Fitting a nanobody to the strand and helix surface of a PqqD family protein

The site on this target, a PqqD family protein from Hyphomicrobiales, poses a mixed chemical problem. An exposed strand offers backbone hydrogen bonds, while a neighboring helix sets greasy side chains among charged ones. A binder must cover the hydrocarbon without stranding the polar groups that it takes away from water. All structures and outcomes here are computed, and none comes from an experiment.

The target sequence: MDSAARIRQANNQVSCDLDEETVILHLENSLYYGTDRVGACIWEALRRPARIDDICAAVMERFEVDEDRCRADVAKFLDRLRAAGLLDVIA

The starting nanobody: EVQLVESGGGLVQAGGSLRLSCAASGSVSSDDAMGWYRQAPGKQRVVVASITSVYFTEYSNSVKGRFTISRDNAKNTVYLQMNSLKPEDTAVYYCWLQNTRGNEYWGQGTQVTVSS

Modelled complex:
């Protein structure tokens, strides 16, 4: 994922919070997805277009994690969201 | 090389429960995705549930609220708790693993039969 790219939640889903976790229903493929508390933080940061640095900053504000670990985990999580068709990339 | 060994399938009455287990061995990592697919007679193999190291879970809507996937990273083992089973859950259930390079591995499958 290009660090300058802006990304956000795709439009083809609805989501809600459930005890600090998030459930995401994909409207087109009959699948739903769950996250833990960190994943919920990442997902919330994607309500508006954001860069990966912005997402990492949001995670580090709420959780004790160093920057290198945070960036690696955020990148992996974003890759899973993209593979599930849950991200829009904005130029 | 990855080997996947499933267990826990069988015959159960509608409304009953089963717990599937799948142990992974060989060149496995806690970063690998693991999960379960199923194939009913005459149908394509479809995802039931999956889980990753960052605890991103995926479920078919058809099992919503009834099935729960979990993972023991120390044992490289994934579990599927299946509650409130229905006859339409009858299928061969396959353990699945995808490594970080995208290669997929499959178990031999375990039969789950739900009688009405």
């Amino acid at each position: 994922m290009d660090s300058a790219a802006r990304i956000r939640q795709a439009n083809n889903q609805v989501s809600c919070d459930l005890d600090e976790e998030t459930v995401i229903l994909h409207l087109e493929n009959s699948l739903y997805y769950g996250t833990d508390r960190v994943g919920a933080c990442i997902w919330e940061a994607l309500r508006r277009p954001a860069r990966i640095d912005d997402i990492c900053a949001a995670v580090m504000e709420r959780f004790e994690v160093d920057e290198d670990r945070c960036r690696a985990d955020v990148a992996k999580f974003l890759d899973r969201l993209r593979a599930a068709g849950l991200l829009d990339v904005i130029a | 090389e990855v080997q996947l060994v499933e267990s826990g399938g069988g015959l159960v009455q509608a409304g009953g429960s089963l717990r599937l287990s799948c142990a992974a061995s060989g060149s496995v990592s806690s970063d690998d995705a693991m999960g379960w697919y199923r194939q009913a007679p005459g149908k394509q193999r479809v995802v039931v549930a999956s889980i990753t190291s960052v605890y991103f879970t995926e479920y078919s809507n058809s099992v919503k609220g009834r099935f729960t996937i979990s993972r023991d990273n120390a044992k490289n083992t994934v579990y599927l708790q299946m509650n409130s089973l229905k006859p339409e859950d009858t299928a061969v259930y396959y353990c699945w693993l995808q490594n970080t390079r995208g290669n997929e591995y499959w178990g031999q499958g375990t039969q789950v039969t739900v009688s009405s």

Numbering runs sequentially along each chain, without an antibody scheme. The nanobody begins by binding mainly through its CDR2 loop. Its Thr57, Tyr59 and framework Asn61 pair backbone to backbone with the target's Gly34, Tyr32 and Ser30. Its Phe56 sits among the target's Tyr33, Phe77, Arg80 and Leu81, and its CDR1 residue Asp31 forms a salt bridge with the target's Lys76. Swaps are always in the nanobody, and each design is compared with the working design, the best so far.

The first design swaps Tyr55 to Ser in CDR2 and scores above the start. Both side chains lie against the target's Asp36, and framework Asn61 loses its close fit with the target's Ser30. The contacts do not explain the gain, though a small polar group may suit the exposed carboxylate better than a bulky ring. Ser55 enters the working design.

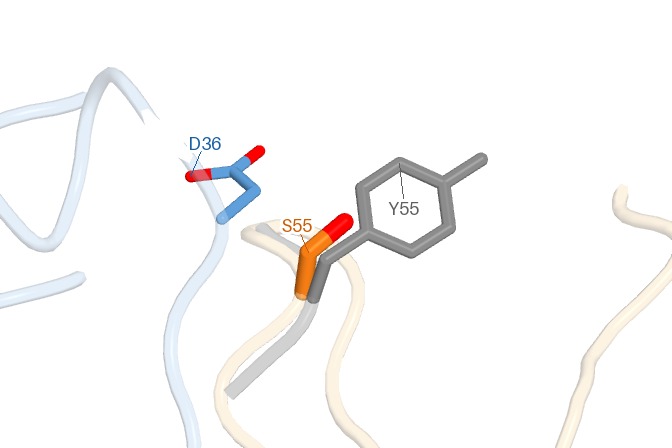
Tyr55 to Ser beside the target's Asp36, with the old side chain gray, the new one orange and target residues blue. Each close-up shows one of several predicted models, with close polar atoms joined by dashes; only those that persist from model to model count as bonds in the text.

Changing Ser55 to Asn leaves the predicted affinity about the same. The amide adds a hydrogen bond to the target's Asp36, and Asn61 returns to the target's Ser30. A bond at an exposed site replaces bonds to water, which may be why it brings no net benefit. Ser55 stays.

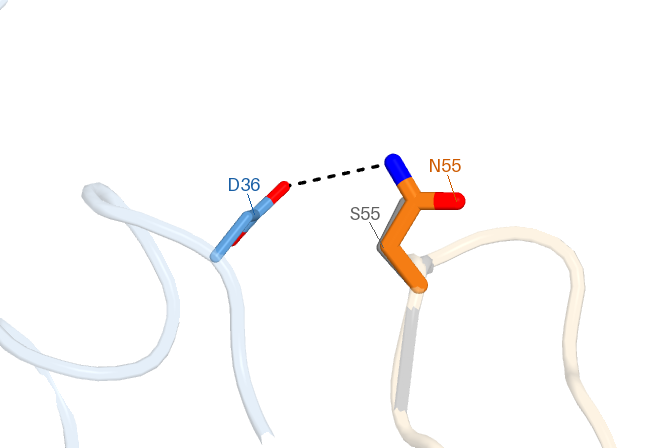
Ser55 to Asn, shown with the target's Asp36.

Next come two CDR2 swaps together, Ser53 to Thr and Phe56 to Leu, and the calculation strongly disfavors the pair. Ser53 only grazes the target's Lys76, whereas Phe56 fills the space among Tyr33, Phe77, Arg80, Leu81 and Ala84. The altered nanobody cannot be placed reliably, so there are no new contacts to read. Neither swap is kept, and this design cannot apportion the blame.

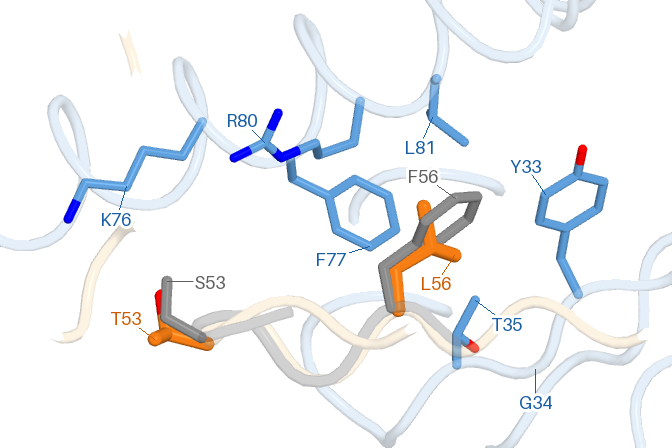
Phe56 to Leu and Ser53 to Thr, with the target's Tyr33, Lys76, Phe77, Arg80 and Leu81.

Ser53 to Thr on its own scores below the working design. The faint touch on the target's Lys76 disappears, and threonine finds no lasting partner, although Phe56 now reaches the target's Thr35. In this version of the loop, the extra methyl group seems to have nothing useful to do. Serine is retained.

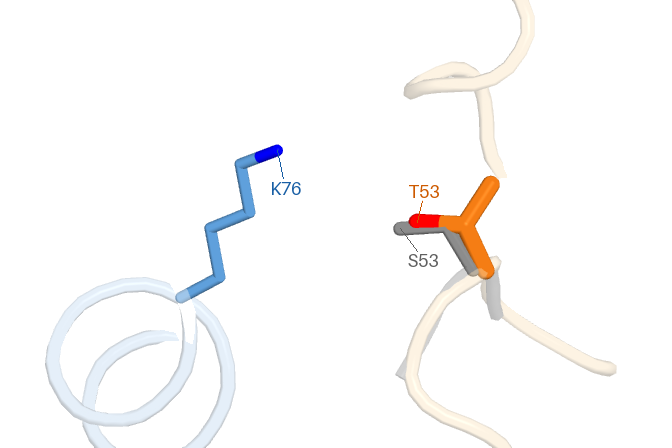
Ser53 to Thr near the target's Lys76.

Combining Ser55 to Thr with Thr57 to Tyr, both in CDR2, is expected to reduce affinity. Thr55 still meets the target's Asp36. Tyr57 keeps the backbone pairing with Gly34 and lies against Tyr33 and Gly34, but it lacks the additional hydrogen bond that threonine makes to the Gly34 backbone. The nanobody's Val54 also leaves the target's Lys76. Either swap could be responsible, and both are dropped.

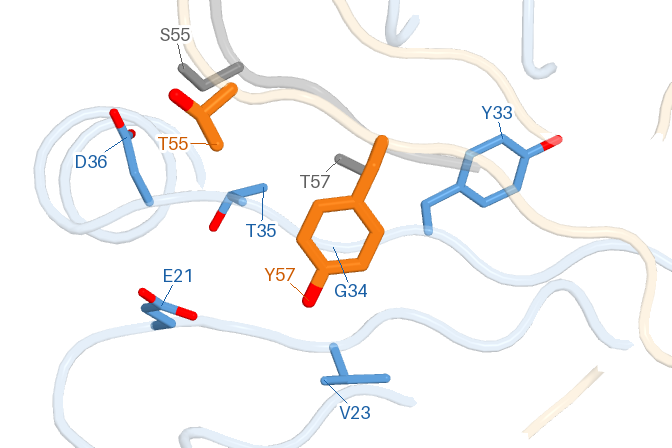
Thr57 to Tyr and Ser55 to Thr, with target residues including Tyr33, Gly34, Thr35 and Asp36.

A design with Thr52 to Ile and Thr57 to Ser, again in CDR2, falls far below the working design. Ile52 adds the target's Tyr33 to the existing contact with Arg80, while Ser57 preserves only the backbone pairing with Gly34. Ser55 gains hydrogen bonds to the target's Asp36, but Val54 withdraws from Lys76 and Phe77. The loop appears to sit differently, for reasons that cannot be assigned to one swap. Both threonines remain.

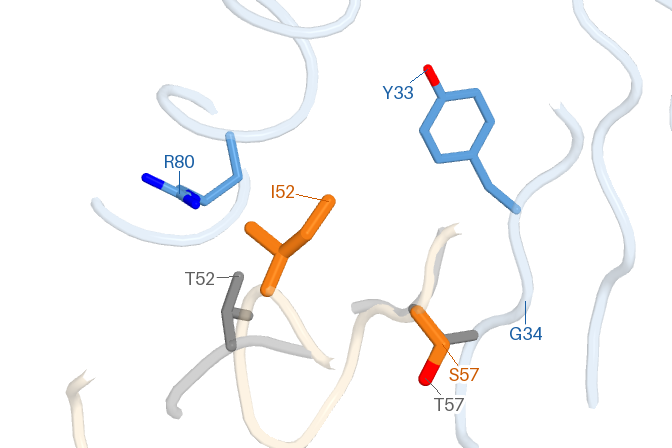
Thr57 to Ser and Thr52 to Ile, with the target's Tyr33, Gly34 and Arg80.

Taken alone, Phe56 to Leu is disfavored by the calculation. Leucine holds on to the target's Phe77, Arg80 and Leu81 but misses Tyr33 and Ala84, even as the nanobody's Glu58 picks up a hydrogen bond to Tyr33. With its present neighbors, the smaller side chain probably leaves the hydrophobic patch incompletely covered. The working design keeps Phe56.

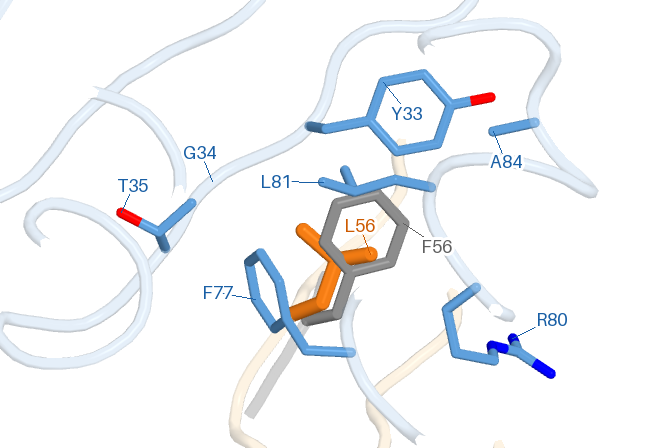
Phe56 to Leu among the target's Tyr33, Phe77, Arg80, Leu81 and Ala84.

Swapping Thr52 to Leu makes no clear difference to the score. Threonine rests against the target's Arg80, whereas leucine leans on Tyr33 and bonds to Arg80 through its backbone. Ser55 and Glu58 gain hydrogen bonds to the target's Asp36 and Tyr33, while Val54 loses Lys76 and Phe77. The gains and losses may simply cancel, and Thr52 stays.

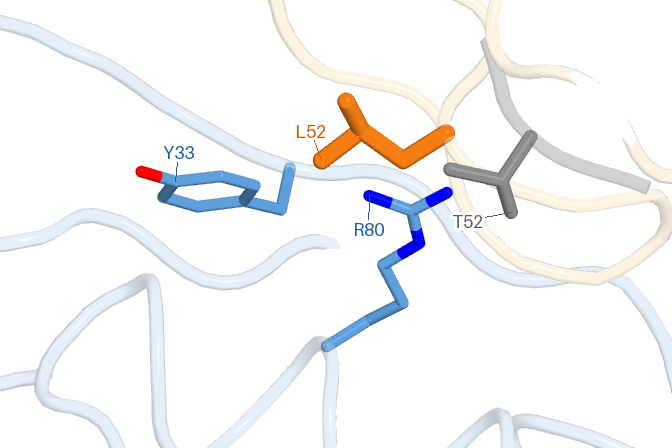
Thr52 to Leu, shown with the target's Tyr33 and Arg80.

Pairing Thr52 to Leu with Gln98 to Glu, in CDR3, is expected to enhance affinity. Gln98 has no stable partner on the target, but Glu98 forms a salt bridge with Arg80. Leu52 lies along that arginine and bonds to it through the backbone, and Ser53 and Ser55 take over from Val54 at the target's Lys76 and Phe77. Since Leu52 alone is neutral, the new charge pair is the likely source of the gain, though it may need leucine beside it. Both swaps are carried forward.

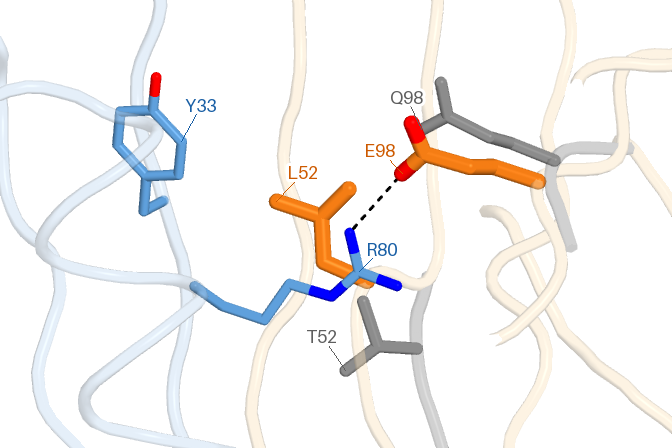
Thr52 to Leu and Gln98 to Glu, with the target's Tyr33 and Arg80.

With Leu52 to Tyr and Phe56 to Val, the design scores below the working design. Tyr52 still touches the target's Arg80 but lacks the backbone hydrogen bond. Val56 reaches Phe77 and Arg80 while giving up Tyr33 and Leu81, and framework Val47 loses the target's Leu31. Valine may be too short for the patch, but its effect cannot be separated from that of tyrosine. Neither is adopted.

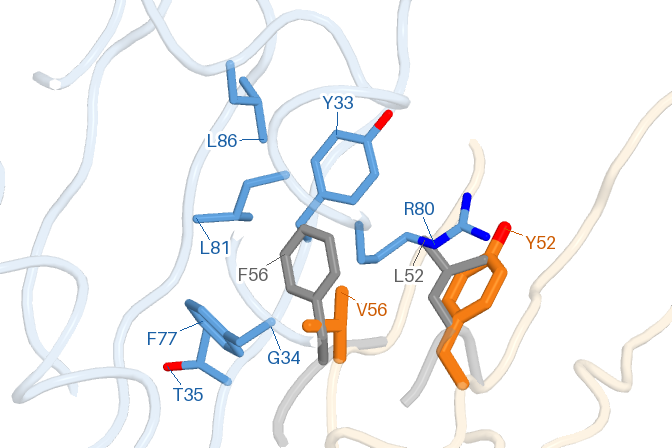
Phe56 to Val and Leu52 to Tyr, with the target's Tyr33, Phe77, Arg80 and Leu81.

The calculation heavily disfavors Phe56 to Trp. The indole keeps all of phenylalanine's partners and adds the target's Thr35, yet its neighbors suffer. Leu52 loses its hydrogen bond to the target's Arg80, Ser53 leaves Lys76, and Ser55 leaves Phe77. A plausible reading is that the larger ring props the loop away from the helix, so Phe56 remains.

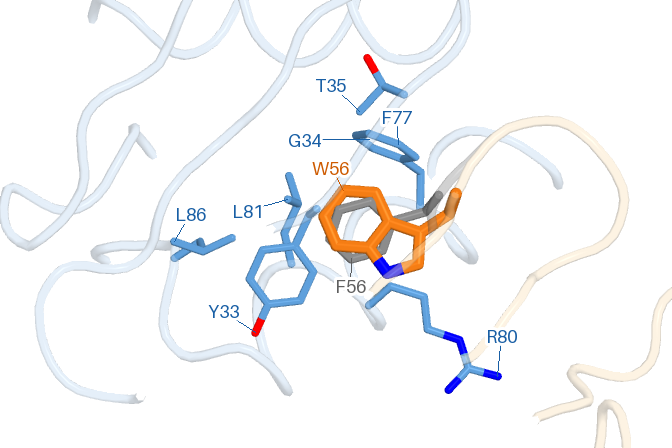
Phe56 to Trp among the target's Tyr33, Thr35, Phe77, Arg80 and Leu81.

Ser55 to Glu is expected to reduce affinity. Serine hydrogen bonds to the target's Asp36 and touches Phe77. Glutamate contacts both and pairs with the Asp36 backbone, but it brings its negative charge close to the target's Asp73, and Ser53 slips off Lys76. Repulsion in this acidic corner is the likely cost, and the swap is discarded.

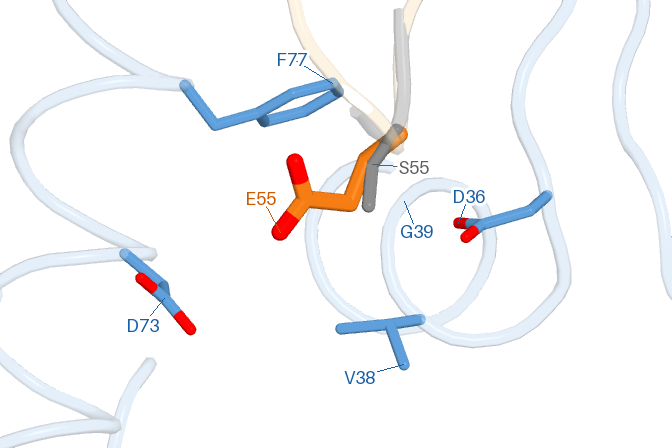
Ser55 to Glu, with target residues including Asp36, Asp73 and Phe77.

Ser53 to Thr, now made with Leu52 and Glu98 present, scores above the working design. Serine touches only the target's Lys76, while threonine spans Lys76 and Arg80. Ser55 gains a backbone pairing with the target's Asp36, although Leu52 gives up its hydrogen bond to Arg80. The methyl group that found no partner earlier can apparently now rest on the hydrocarbon stems of these basic residues. Thr53 joins the working design.

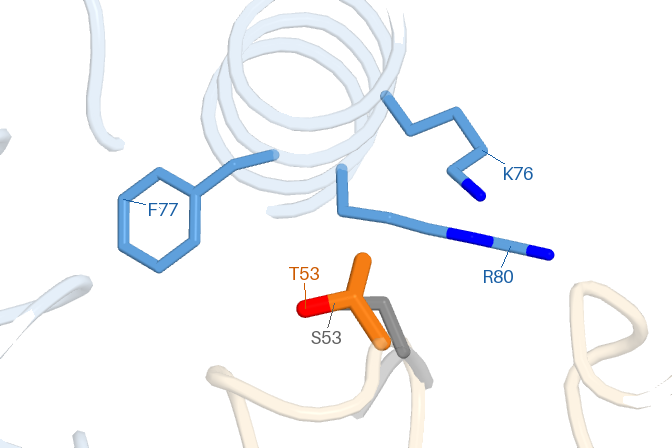
Ser53 to Thr, with the target's Lys76, Phe77 and Arg80.

Two CDR2 swaps, Leu52 to Glu and Tyr59 to Trp, together score far below the working design. Leu52 lies against the target's Arg80, and Tyr59 both touches Tyr32 and pairs with its backbone. No trustworthy binding arrangement emerges for the variant. A charge replacing hydrocarbon or a larger ring at the strand could each be disruptive, but the cause is unresolved and both swaps are dropped.

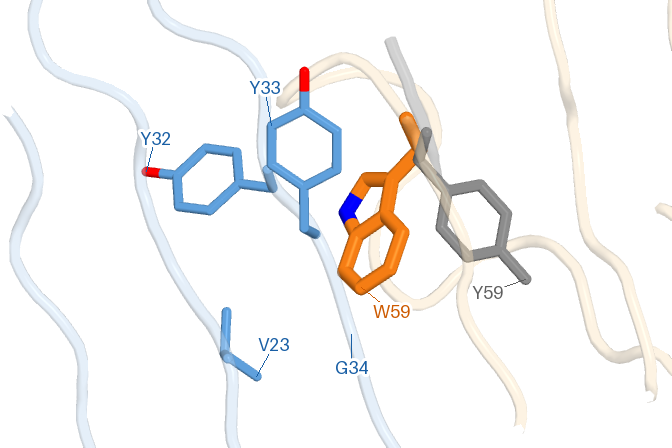
Tyr59 to Trp, with the target's Val23, Tyr32, Tyr33 and Gly34.

Phe56 to Leu, made in the loop that now holds Leu52 and Thr53, is favored by the calculation. Leucine gives up the target's Arg80 but retains Phe77, Leu81 and Tyr33, the ring it missed before. With Leu52, Thr53 and Glu98 attending to Arg80, position 56 may no longer need phenylalanine's reach. Leu56 is carried forward. Thr53 and Leu56, strongly disfavored as a pair earlier, show how much a swap depends on its surroundings.

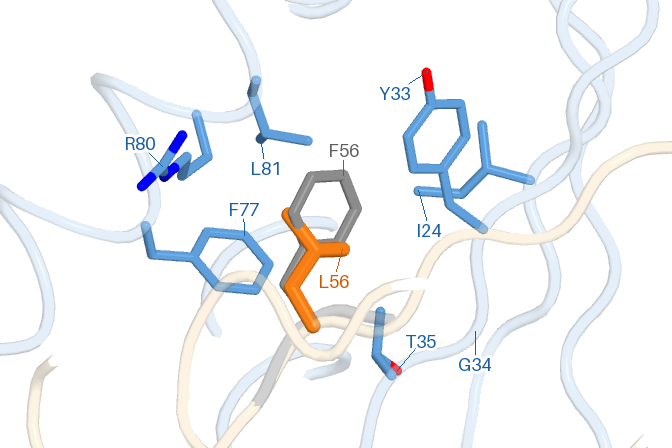
Phe56 to Leu among the target's Tyr33, Phe77, Arg80 and Leu81.

Exchanging Leu52 to Met is expected to reduce affinity. Methionine touches the target's Tyr33 and Arg80 just as leucine does, and even adds a backbone hydrogen bond to Arg80. The contacts therefore do not account for the loss, though ordering a more flexible side chain may carry a cost. Leu52 stays.

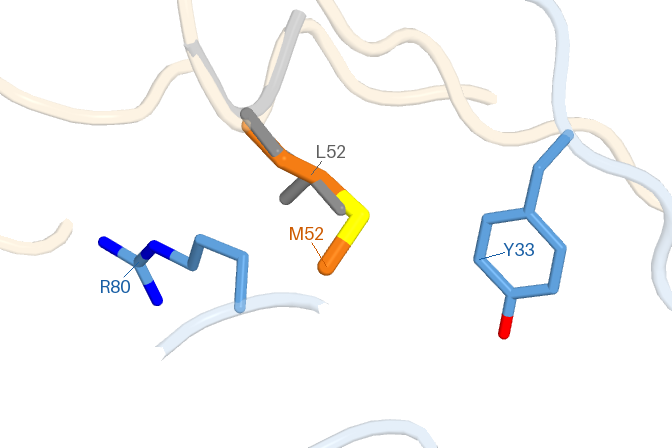
Leu52 to Met beside the target's Tyr33 and Arg80.

The design with Glu58 to Gln, in CDR2, scores about level with the working design. Either residue lies across the target's Leu31 and Tyr33 and hydrogen bonds to Tyr33. Shape and hydrogen bonding thus seem to matter more here than charge. Glu58 is retained.

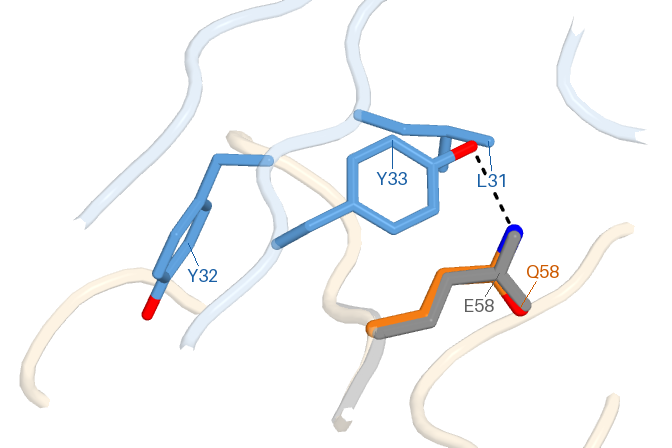
Glu58 to Gln, with the target's Leu31, Tyr32 and Tyr33.

Leu52 to Ile is strongly disfavored by the calculation. Both isomers contact the target's Tyr33 and Arg80, so their partners offer no explanation. Isoleucine also features in an earlier poorly scoring pair, and its shape may fit this spot badly. Branching near the backbone cannot be the whole reason, since threonine shares it and scored level with leucine. Leucine remains.

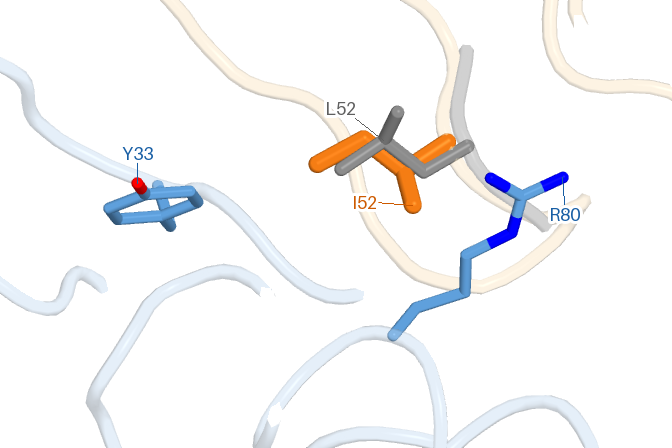
Leu52 to Ile beside the target's Tyr33 and Arg80.

Swapping Arg101 to Ser in CDR3 leaves the expected affinity essentially unchanged. Neither residue makes a persistent contact with the target, which fits a position outside the interface. The working design keeps Arg101.

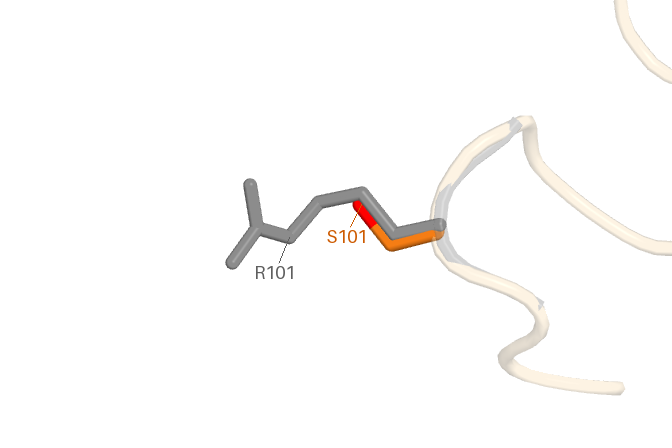
Arg101 to Ser, with no target residue close enough to be drawn.

The best design overall carries Thr52 to Leu, Ser53 to Thr, Tyr55 to Ser, Phe56 to Leu and Gln98 to Glu. It scores far above the start, and its interface is predicted with confidence.

Its sequence: EVQLVESGGGLVQAGGSLRLSCAASGSVSSDDAMGWYRQAPGKQRVVVASILTVSLTEYSNSVKGRFTISRDNAKNTVYLQMNSLKPEDTAVYYCWLENTRGNEYWGQGTQVTVSS

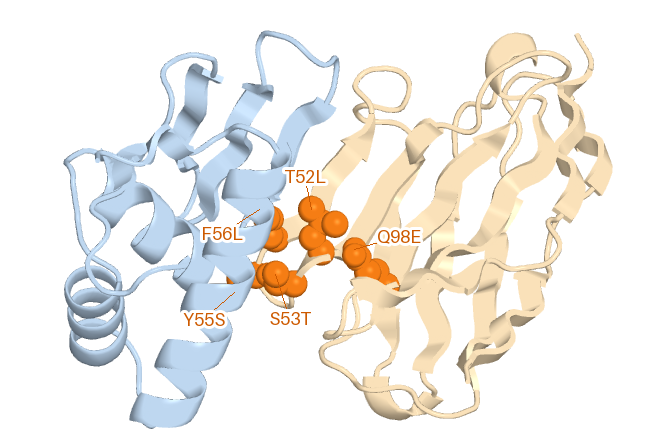
The final complex, with the target pale blue, the nanobody pale orange and the side chains that differ from the start as orange spheres.

On the strand side, the predictions favor a binder that pairs its backbone with the target's Ser30, Tyr32, Gly34 and Asp36, here through Asn61, Tyr59, Thr57 and Ser55. Position 55 is best small, polar and uncharged, as serine or asparagine, and position 58 accepts glutamate or glutamine for its bond to the target's Tyr33. Thr57 and Tyr59 are sensible to keep, although their replacements appear only in paired swaps.

On the helix side, the predictions favor acidic partners for the target's basic residues, with Glu98 at Arg80 and Asp31 at Arg69 and Lys76. They also favor closely fitted hydrocarbon: Leu52 against the target's Tyr33 and Arg80, Thr53 against Lys76 and Arg80, and Leu56 against Tyr33, Phe77 and Leu81. Thr53 and Leu56 help only in the later designs that carry Leu52 and Glu98, and without those the calculation prefers serine and phenylalanine. The choices to avoid are tryptophan at 56, isoleucine or methionine at 52, and tyrosine or a negative charge at 55, beside the target's Asp36 and Asp73.